Target, zymogen granule protein 16 homolog B from Eulipotyphla: MLLWLSVLLCSGACWAGELLGAGGGWYFNSPPDNTNDITAIEASFGDAGLMKSIRLRFGSAWGPKYGVEGGRTQTFVLQPGEHVTSVYGSGKAFIRYLVFYTDQGRWFPFGKEEGNTFTAQGDLSGKVLTGVFGQHRLLGITGIGFQWDYPLVQPAADDNNNNNNDNNNNNDDGDQEPSTTGE

Starting design, a 68-residue minibinder: EEEQSGGGPSKNLRKFFKMILKMILKYFKKQLKDAKDNGEDLAEVIQKLRAKFGKQIKNIKKALKKAQ

The predicted pose of the binder on its target:
Amino acid sequence: MLLWLSVLLCSGACWAGELLGAGGGWYFNSPPDNTNDITAIEASFGDAGLMKSIRLRFGSAWGPKYGVEGGRTQTFVLQPGEHVTSVYGSGKAFIRYLVFYTDQGRWFPFGKEEGNTFTAQGDLSGKVLTGVFGQHRLLGITGIGFQWDYPLVQPAADDNNNNNNDNNNNNDDGDQEPSTTGE
Amino acid sequence: EEEQSGGGPSKNLRKFFKMILKMILKYFKKQLKDAKDNGEDLAEVIQKLRAKFGKQIKNIKKALKKAQ
Repeated sequence: MLLWLSVLLCSGACWAGELLGAGGGWYFNSPPDNTNDITAIEASFGDAGLMKSIRLRFGSAWGPKYGVEGGRTQTFVLQPGEHVTSVYGSGKAFIRYLVFYTDQGRWFPFGKEEGNTFTAQGDLSGKVLTGVFGQHRLLGITGIGFQWDYPLVQPAADDNNNNNNDNNNNNDDGDQEPSTTGE
Repeated sequence: EEEQSGGGPSKNLRKFFKMILKMILKYFKKQLKDAKDNGEDLAEVIQKLRAKFGKQIKNIKKALKKAQ
């Protein structure tokens, strides 16, 4: 069921992908931020594995929380000049799992993988994550989509003289603390 | 519920990482072909591609190794 992709038209500048997951319920959409790139992603998942909410930080300011209250919150903080370029996830009636992958080769999983899998990406021409949209019901987020556009801040170039060959360990839970102080 | 993962990404997440690696390699091939067709300095283009994607390739390969 893909008929509503055109409803989320950012007429002109951005590319909005398809709604992923089962969908259904009330719509939400992050408005474009023409001043700041995304610098952090916050999501909460309940004990039953349902995605409850998602929230984006643009520059130094958090945007609105989309979805419903509840669950345990985790935050993925991006490094300066780092941008999300791909998303992997899965879900059933509700989204169960999202992994955000960056142009610095880091990644952060939210939730636990269950259900039908999907991917989304801006491609390698330079587009990065600039927003989210989706649907939710009373128990959580049922569908999610991603908006892709060119970043306002140039991505950091990788070089081969990095003197720490294992300092980027995105799937290790020991060196990153979640921020849970938001509301 | 499945047991706690013993390490590394799941089978499907590994497929996702392999897809990203394939996309990067396909992009390298296209950029090198275009550079050759346009008479550009191939060594300079290779240097730029390694600077842009080297860390991603290293980190994907590391993540795929941990999936054993």

The site is mostly a face of strands carrying the target's Ser86, Tyr88, Val99, Tyr101, Trp107 and Gln121, bordered by loop residues such as Asp103, Gln104, Glu113 and Leu124. The binder meets it with two helices and an N-terminal loop. All structures and outcomes here are computed, not measured. Every change is to the binder and is made on the working design, meaning the best so far.

The first variant combines I20L, M23K and K52R. Ile20 rests on the target's Tyr101, Met23 lies against Gln121 and Leu124, and Lys52 grazes Leu124. Predicted recognition of the target is poorer than in the starting design. Leu20 keeps Tyr101, Lys23 hydrogen-bonds to Gln121, and Arg52 bonds to the backbone of Leu124 and Ser125. However, the pose shifts and the binder's Gln56 loses Tyr101, which may outweigh the new bonds.

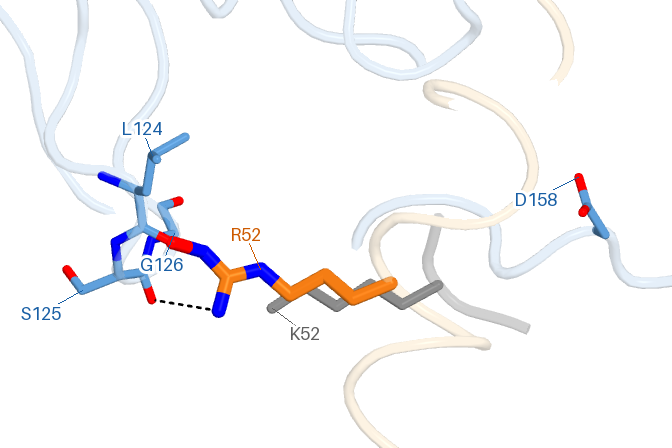
K52R near the target's Leu124 and Ser125, with the old side chain gray, the new one orange and target residues blue. In every panel, a dashed line is a polar contact in that particular model; a bond that most other predictions lack is treated as absent in the text.

Next come N12W, K55Y and Q56L. Asn12 touches the target's Tyr88 and Thr117 and bonds to Glu113, Lys55 contacts Asp158, and Gln56 bonds to Tyr101 and the Asp103 backbone. Together, the changes destabilize the modelled complex. The binder sits differently, and none of the new residues holds a steady contact. Bulkier or greasier replacements probably cannot reproduce those polar interactions.

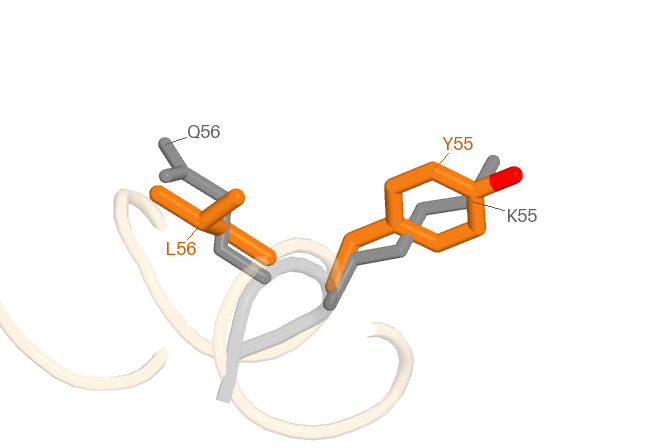
Q56L and K55Y, with the old binder laid onto the new pose and no target residue close enough to draw.

Now take L13T, F16A, N59Y and A63L. Leu13 sits on the target's Tyr88 and Val99, while Phe16 spans Ser86 through Tyr88, Tyr101 and Thr119. Asn59 bonds to the backbone of Gln104 and Gly105, and Ala63 brushes Trp107. This variant is predicted to bind far less avidly than the working design. No reliable pose emerges. Shrinking Leu13 and Phe16 plausibly hollows out the hydrophobic center of the interface.

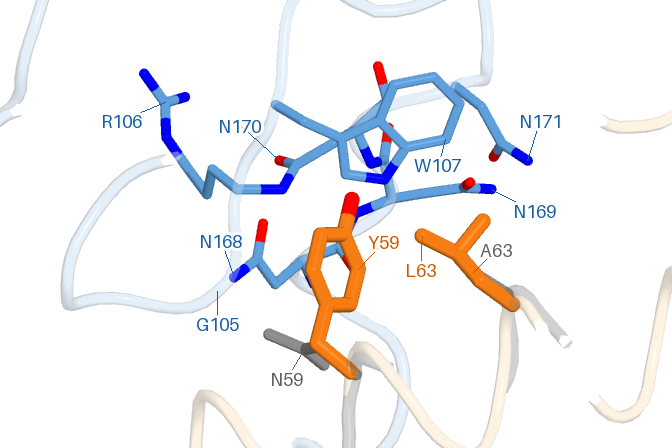
N59Y and A63L laid onto the earlier pose, near the target's Gly105, Arg106 and Trp107.

E1H, L13Y, F17I and I60A go in together. Glu1 has no lasting contact, Leu13 covers the target's Tyr88 and Val99, Phe17 leans on Trp107, and Ile60 on Tyr101. Predicted binding goes sharply downward, with no convincing placement of the binder. Tyrosine may crowd position 13, while the smaller residues at 17 and 60 may leave the target's aromatic rings uncovered.

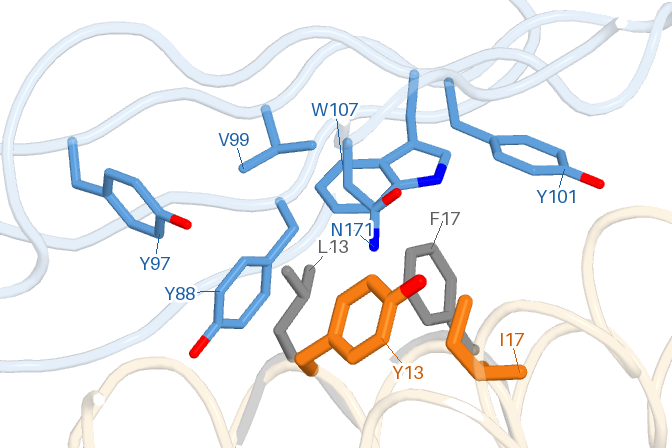
L13Y and F17I laid onto the earlier pose, among the target's Tyr88, Val99, Tyr101 and Trp107.

Another variant joins L13Y with F17Y, I20K and A51V. Leu13, Phe17 and Ile20 cover the target's Tyr88, Trp107 and Tyr101 respectively, and Ala51 makes a backbone bond with Asp158. Modelled recognition is far poorer than in the working design, and the pose is uncertain. Burying hydroxyls and a charge in this nonpolar patch is probably costly.

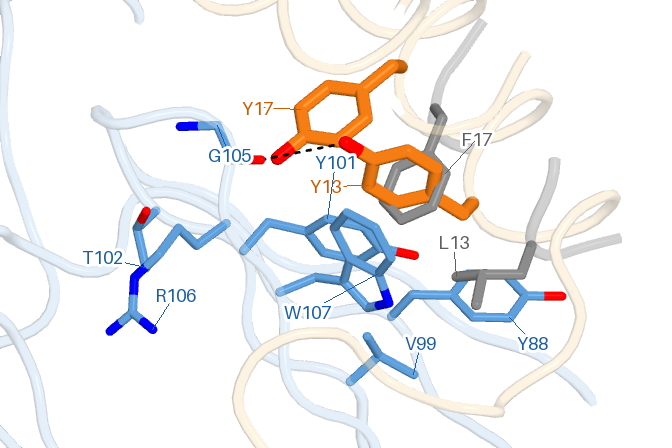
L13Y and F17Y beside the target's Tyr88, Val99, Tyr101 and Trp107.

Then come F17M, F53H, K58P and N59L. Phe17 contacts the target's Trp107, Phe53 skims Leu124, Lys58 has no steady partner, and Asn59 bonds to the backbone around Gly105. The computed outcome is a strongly destabilized complex with no dependable pose. Proline could disrupt the second helix, and leucine's side chain cannot hydrogen-bond, but neither effect is isolated.

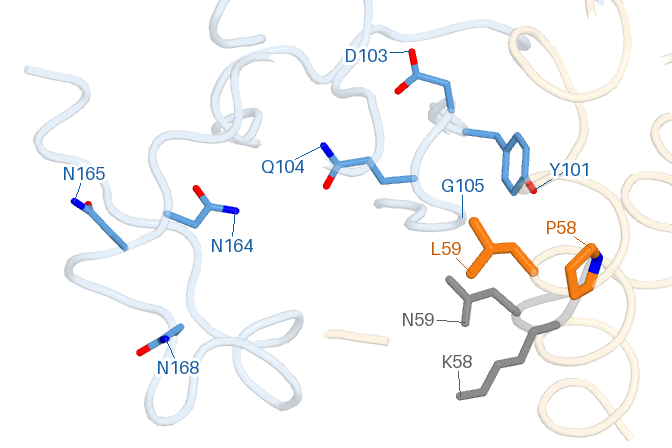
N59L and K58P near the target's Asp103, Gln104 and Gly105.

The next set is E2A, M23K and A63I. Glu2 holds no contact, Met23 lies on the target's Gln121 and Leu124, and Ala63 only just reaches Trp107. This variant is predicted to bind more avidly and becomes the working design, carrying all three changes forward. Ala2 stays unengaged, Lys23 bonds to and lies along Gln121, and Ile63 settles on Trp107, although Asn59 loosens its hold. Fuller coverage of the indole ring is an attractive explanation. M23K also appeared in the weaker first variant, so it guarantees nothing alone.

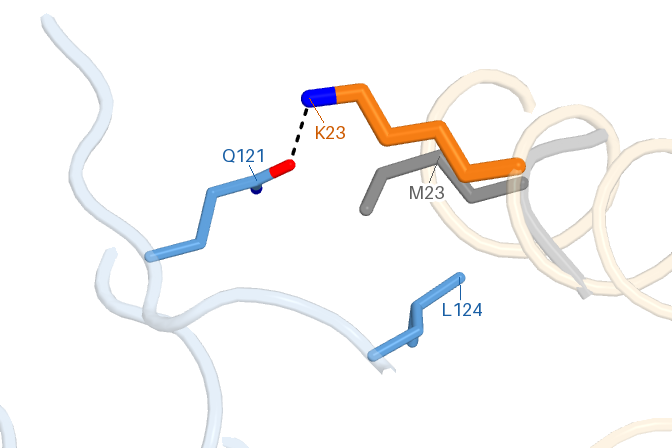
M23K beside the target's Gln121 and Leu124.

On that background come E3A, I20L and K62E. Only Ile20 has a steady partner, the target's Tyr101. The predicted direction for binding is steeply downward. Leu20 touches Ser86 as well as Tyr101, Ala3 grazes Trp107 and Pro109, and Glu62 stays free. The pose shifts, and Phe16 and the Gln56 side-chain bond both lose Tyr101. Both variants containing I20L shift and fare worse, hinting that isoleucine's shape fits better, though other changes accompany it each time.

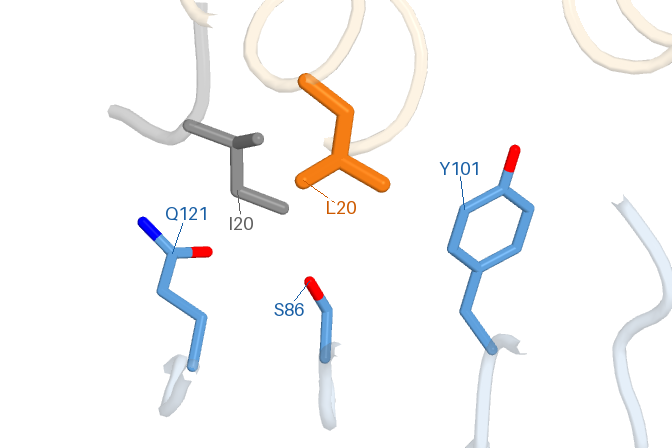
I20L with the target's Ser86, Tyr101 and Gln121.

Consider P9I, K52R, K55P and N59S. Pro9 has no stable contact, and the others now only graze the target: Lys52 around Leu124, Lys55 at Gln104 and Asp159, and Asn59 at Gln104 and Gly105. Predicted recognition improves, and all four changes join the working design. Ile9 lies on Trp107, Arg52 bonds to the Leu124 backbone, Pro55 rests on Gln104, and Ser59 bonds to the Gly105 backbone. These firmer contacts apparently outweigh the losses as the pose shifts: Phe16 leaves Tyr101, and Gln56 trades its earlier bonds for one from its backbone to Tyr101.

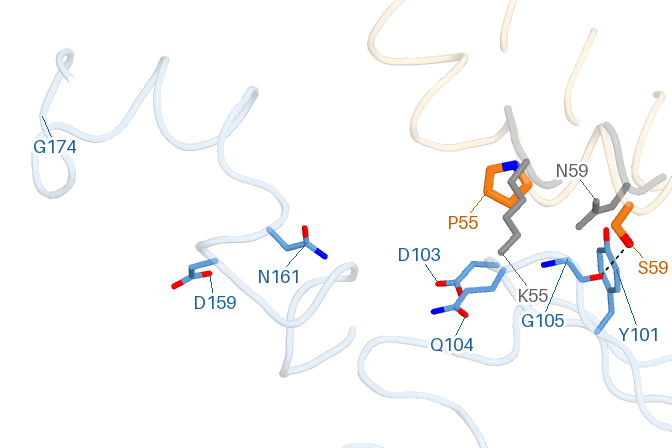
N59S and K55P along the target's Asp103, Gln104 and Gly105.

I9F, F53S and I60S follow. Ile9 covers the target's Trp107, Phe53 brushes Leu124, and Ile60 sits on Tyr101. The changes greatly destabilize the predicted complex, leaving no trustworthy pose. The serines remove hydrophobic bulk that may support both the interface and the binder's own fold, so Phe9 need not be at fault.

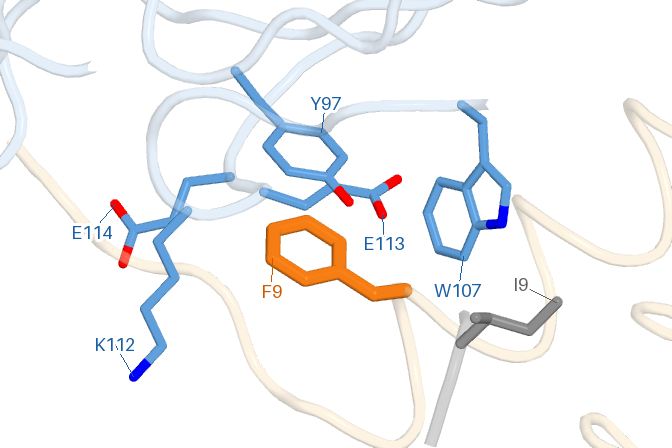
I9F laid onto the earlier pose, near the target's Tyr97, Trp107 and Glu113.

Next are E3F, G8S, Y27E and R52K. Glu3 and Gly8 have no steady partners, Tyr27 lies on the target's Leu124, and Arg52 bonds to that residue's backbone. The variant is expected to bind much less avidly than the working design. Phe3 and Ser8 remain unengaged, Glu27 still touches Leu124, Lys52 merely skims the target, and the binder's Leu13 loses Trp107. The missing arginine bond and a carboxylate against leucine are both plausible costs.

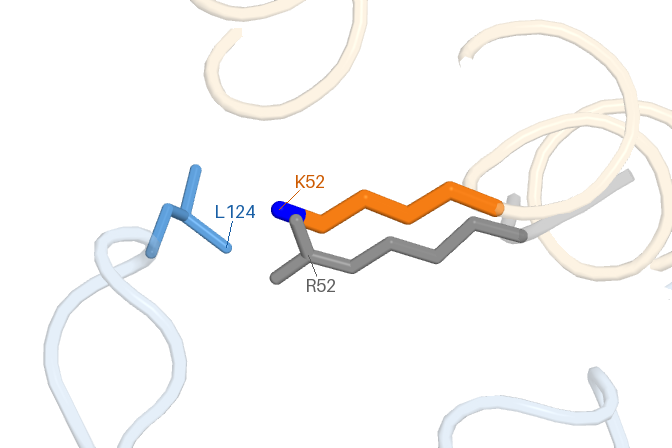
R52K by the target's Leu124, with the old binder laid onto the new pose.

Now for S10F, F16N and P55M. Ser10 bonds to the target's Glu113, Phe16 covers Ser86 through Tyr88 and Thr119, and Pro55 touches Gln104. Computed binding heads far downward, and the binder finds no clear position. As with F16A, removing the broad ring is a likely cause, here compounded by losing the Ser10 hydroxyl.

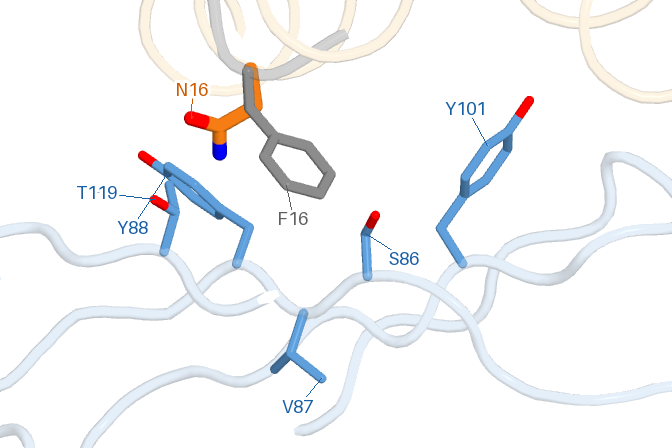
F16N laid onto the earlier pose, over the target's Ser86, Val87, Tyr88 and Thr119.

E3A, K23N and P55V form the next variant. Glu3 is unengaged, Lys23 bonds to the target's Gln121, and Pro55 rests on Gln104. Predicted recognition is about equal to that of the working design, which is kept. Ala3 stays free, Asn23 only grazes Gln121 and Leu124, and Val55 retains Gln104. Elsewhere, Phe16 regains Tyr101 and Ile20 reaches Ser86. The lysine's bond is perhaps dispensable, or the extra packing offsets its loss.

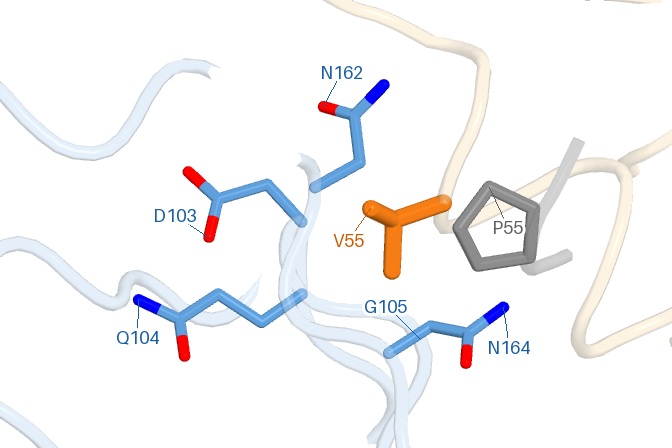
P55V beside the target's Asp103, Gln104 and Gly105.

Take S10N, R52S and P55D. Ser10 bonds to the target's Glu113, Arg52 to the Leu124 backbone, and Pro55 lies against Gln104. In the model, the complex is heavily destabilized. Asn10 keeps the Glu113 bond and Asn12 adds one while leaving Thr117, but Ser52 loses contact and Asp55 only brushes the Asp103 loop. Serine is probably too short to reach, and aspartate may be repelled by Asp103.

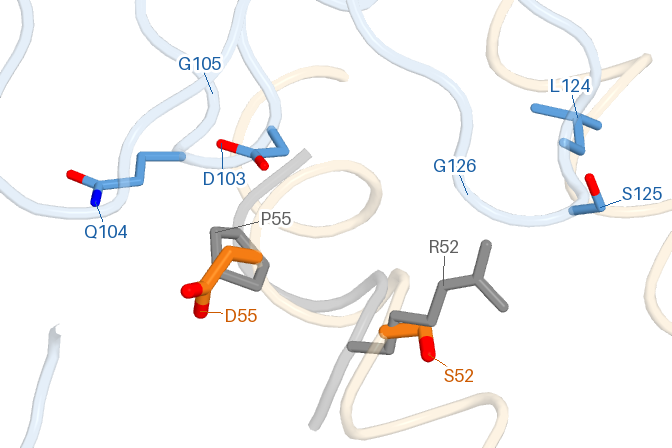
P55D and R52S, with the target's Asp103 through Gly105 and Leu124 through Gly126.

Then there are Q4N, I24E, R52E and P55A. Gln4 has no lasting contact, Ile24 skims the target's Leu124, Arg52 bonds to its backbone, and Pro55 touches Gln104. This variant is predicted to bind far less avidly, with no credible pose. Glutamate cannot donate arginine's hydrogen bond, and a charge at 24 may disturb packing between the helices.

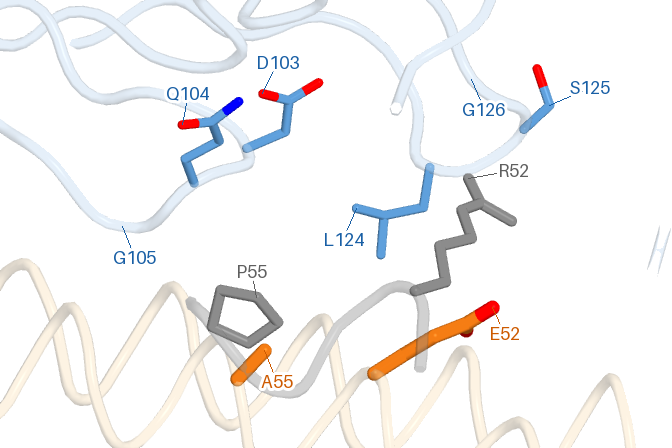
R52E and P55A laid onto the earlier pose, near the target's Gln104, Leu124 and Ser125.

The best design overall carries E2A, P9I, M23K, K52R, K55P, N59S and A63I. It is predicted to bind far better than the start, with a confidently modelled interface.

Final sequence: EAEQSGGGISKNLRKFFKMILKKILKYFKKQLKDAKDNGEDLAEVIQKLRARFGPQIKSIKKILKKAQ

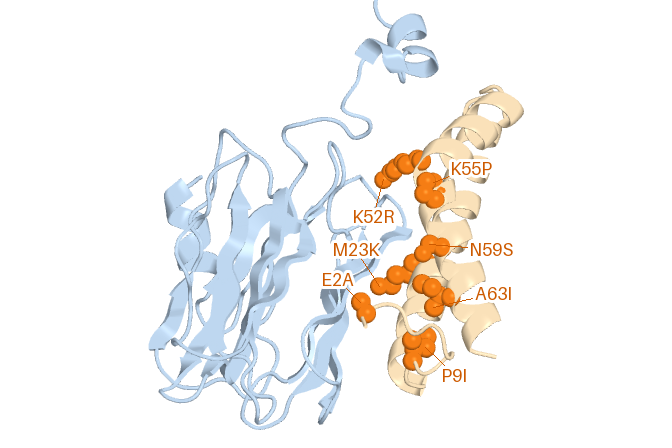
The final complex, target pale blue and binder pale orange, with side chains that differ from the start as orange spheres.

Since changes always came in groups, the lessons for single positions are inferences. The predictions favor hydrophobic cover of the target's Tyr88, Tyr101 and Trp107. On the binder, that means Leu13, Phe16, Phe17, Ile20 and Ile60 at the center, with isoleucines at 9 and 63 adding contact with Trp107.

Around the rim, they favor a hydrogen-bond donor at 10 for the target's Glu113, arginine at 52 for the Leu124 backbone, and serine at 59 for the Gly105 backbone. They also support keeping Asn12 on Tyr88, Tyr27 on Leu124 and Gln56 on Tyr101. Position 55 seems to suit a compact nonpolar residue such as proline or valine, and 23 tolerates lysine or asparagine. The predictions argue against shrinking the central hydrophobic residues or making them polar, replacing Arg52, and placing acidic side chains beside the target's Asp103 or Leu124.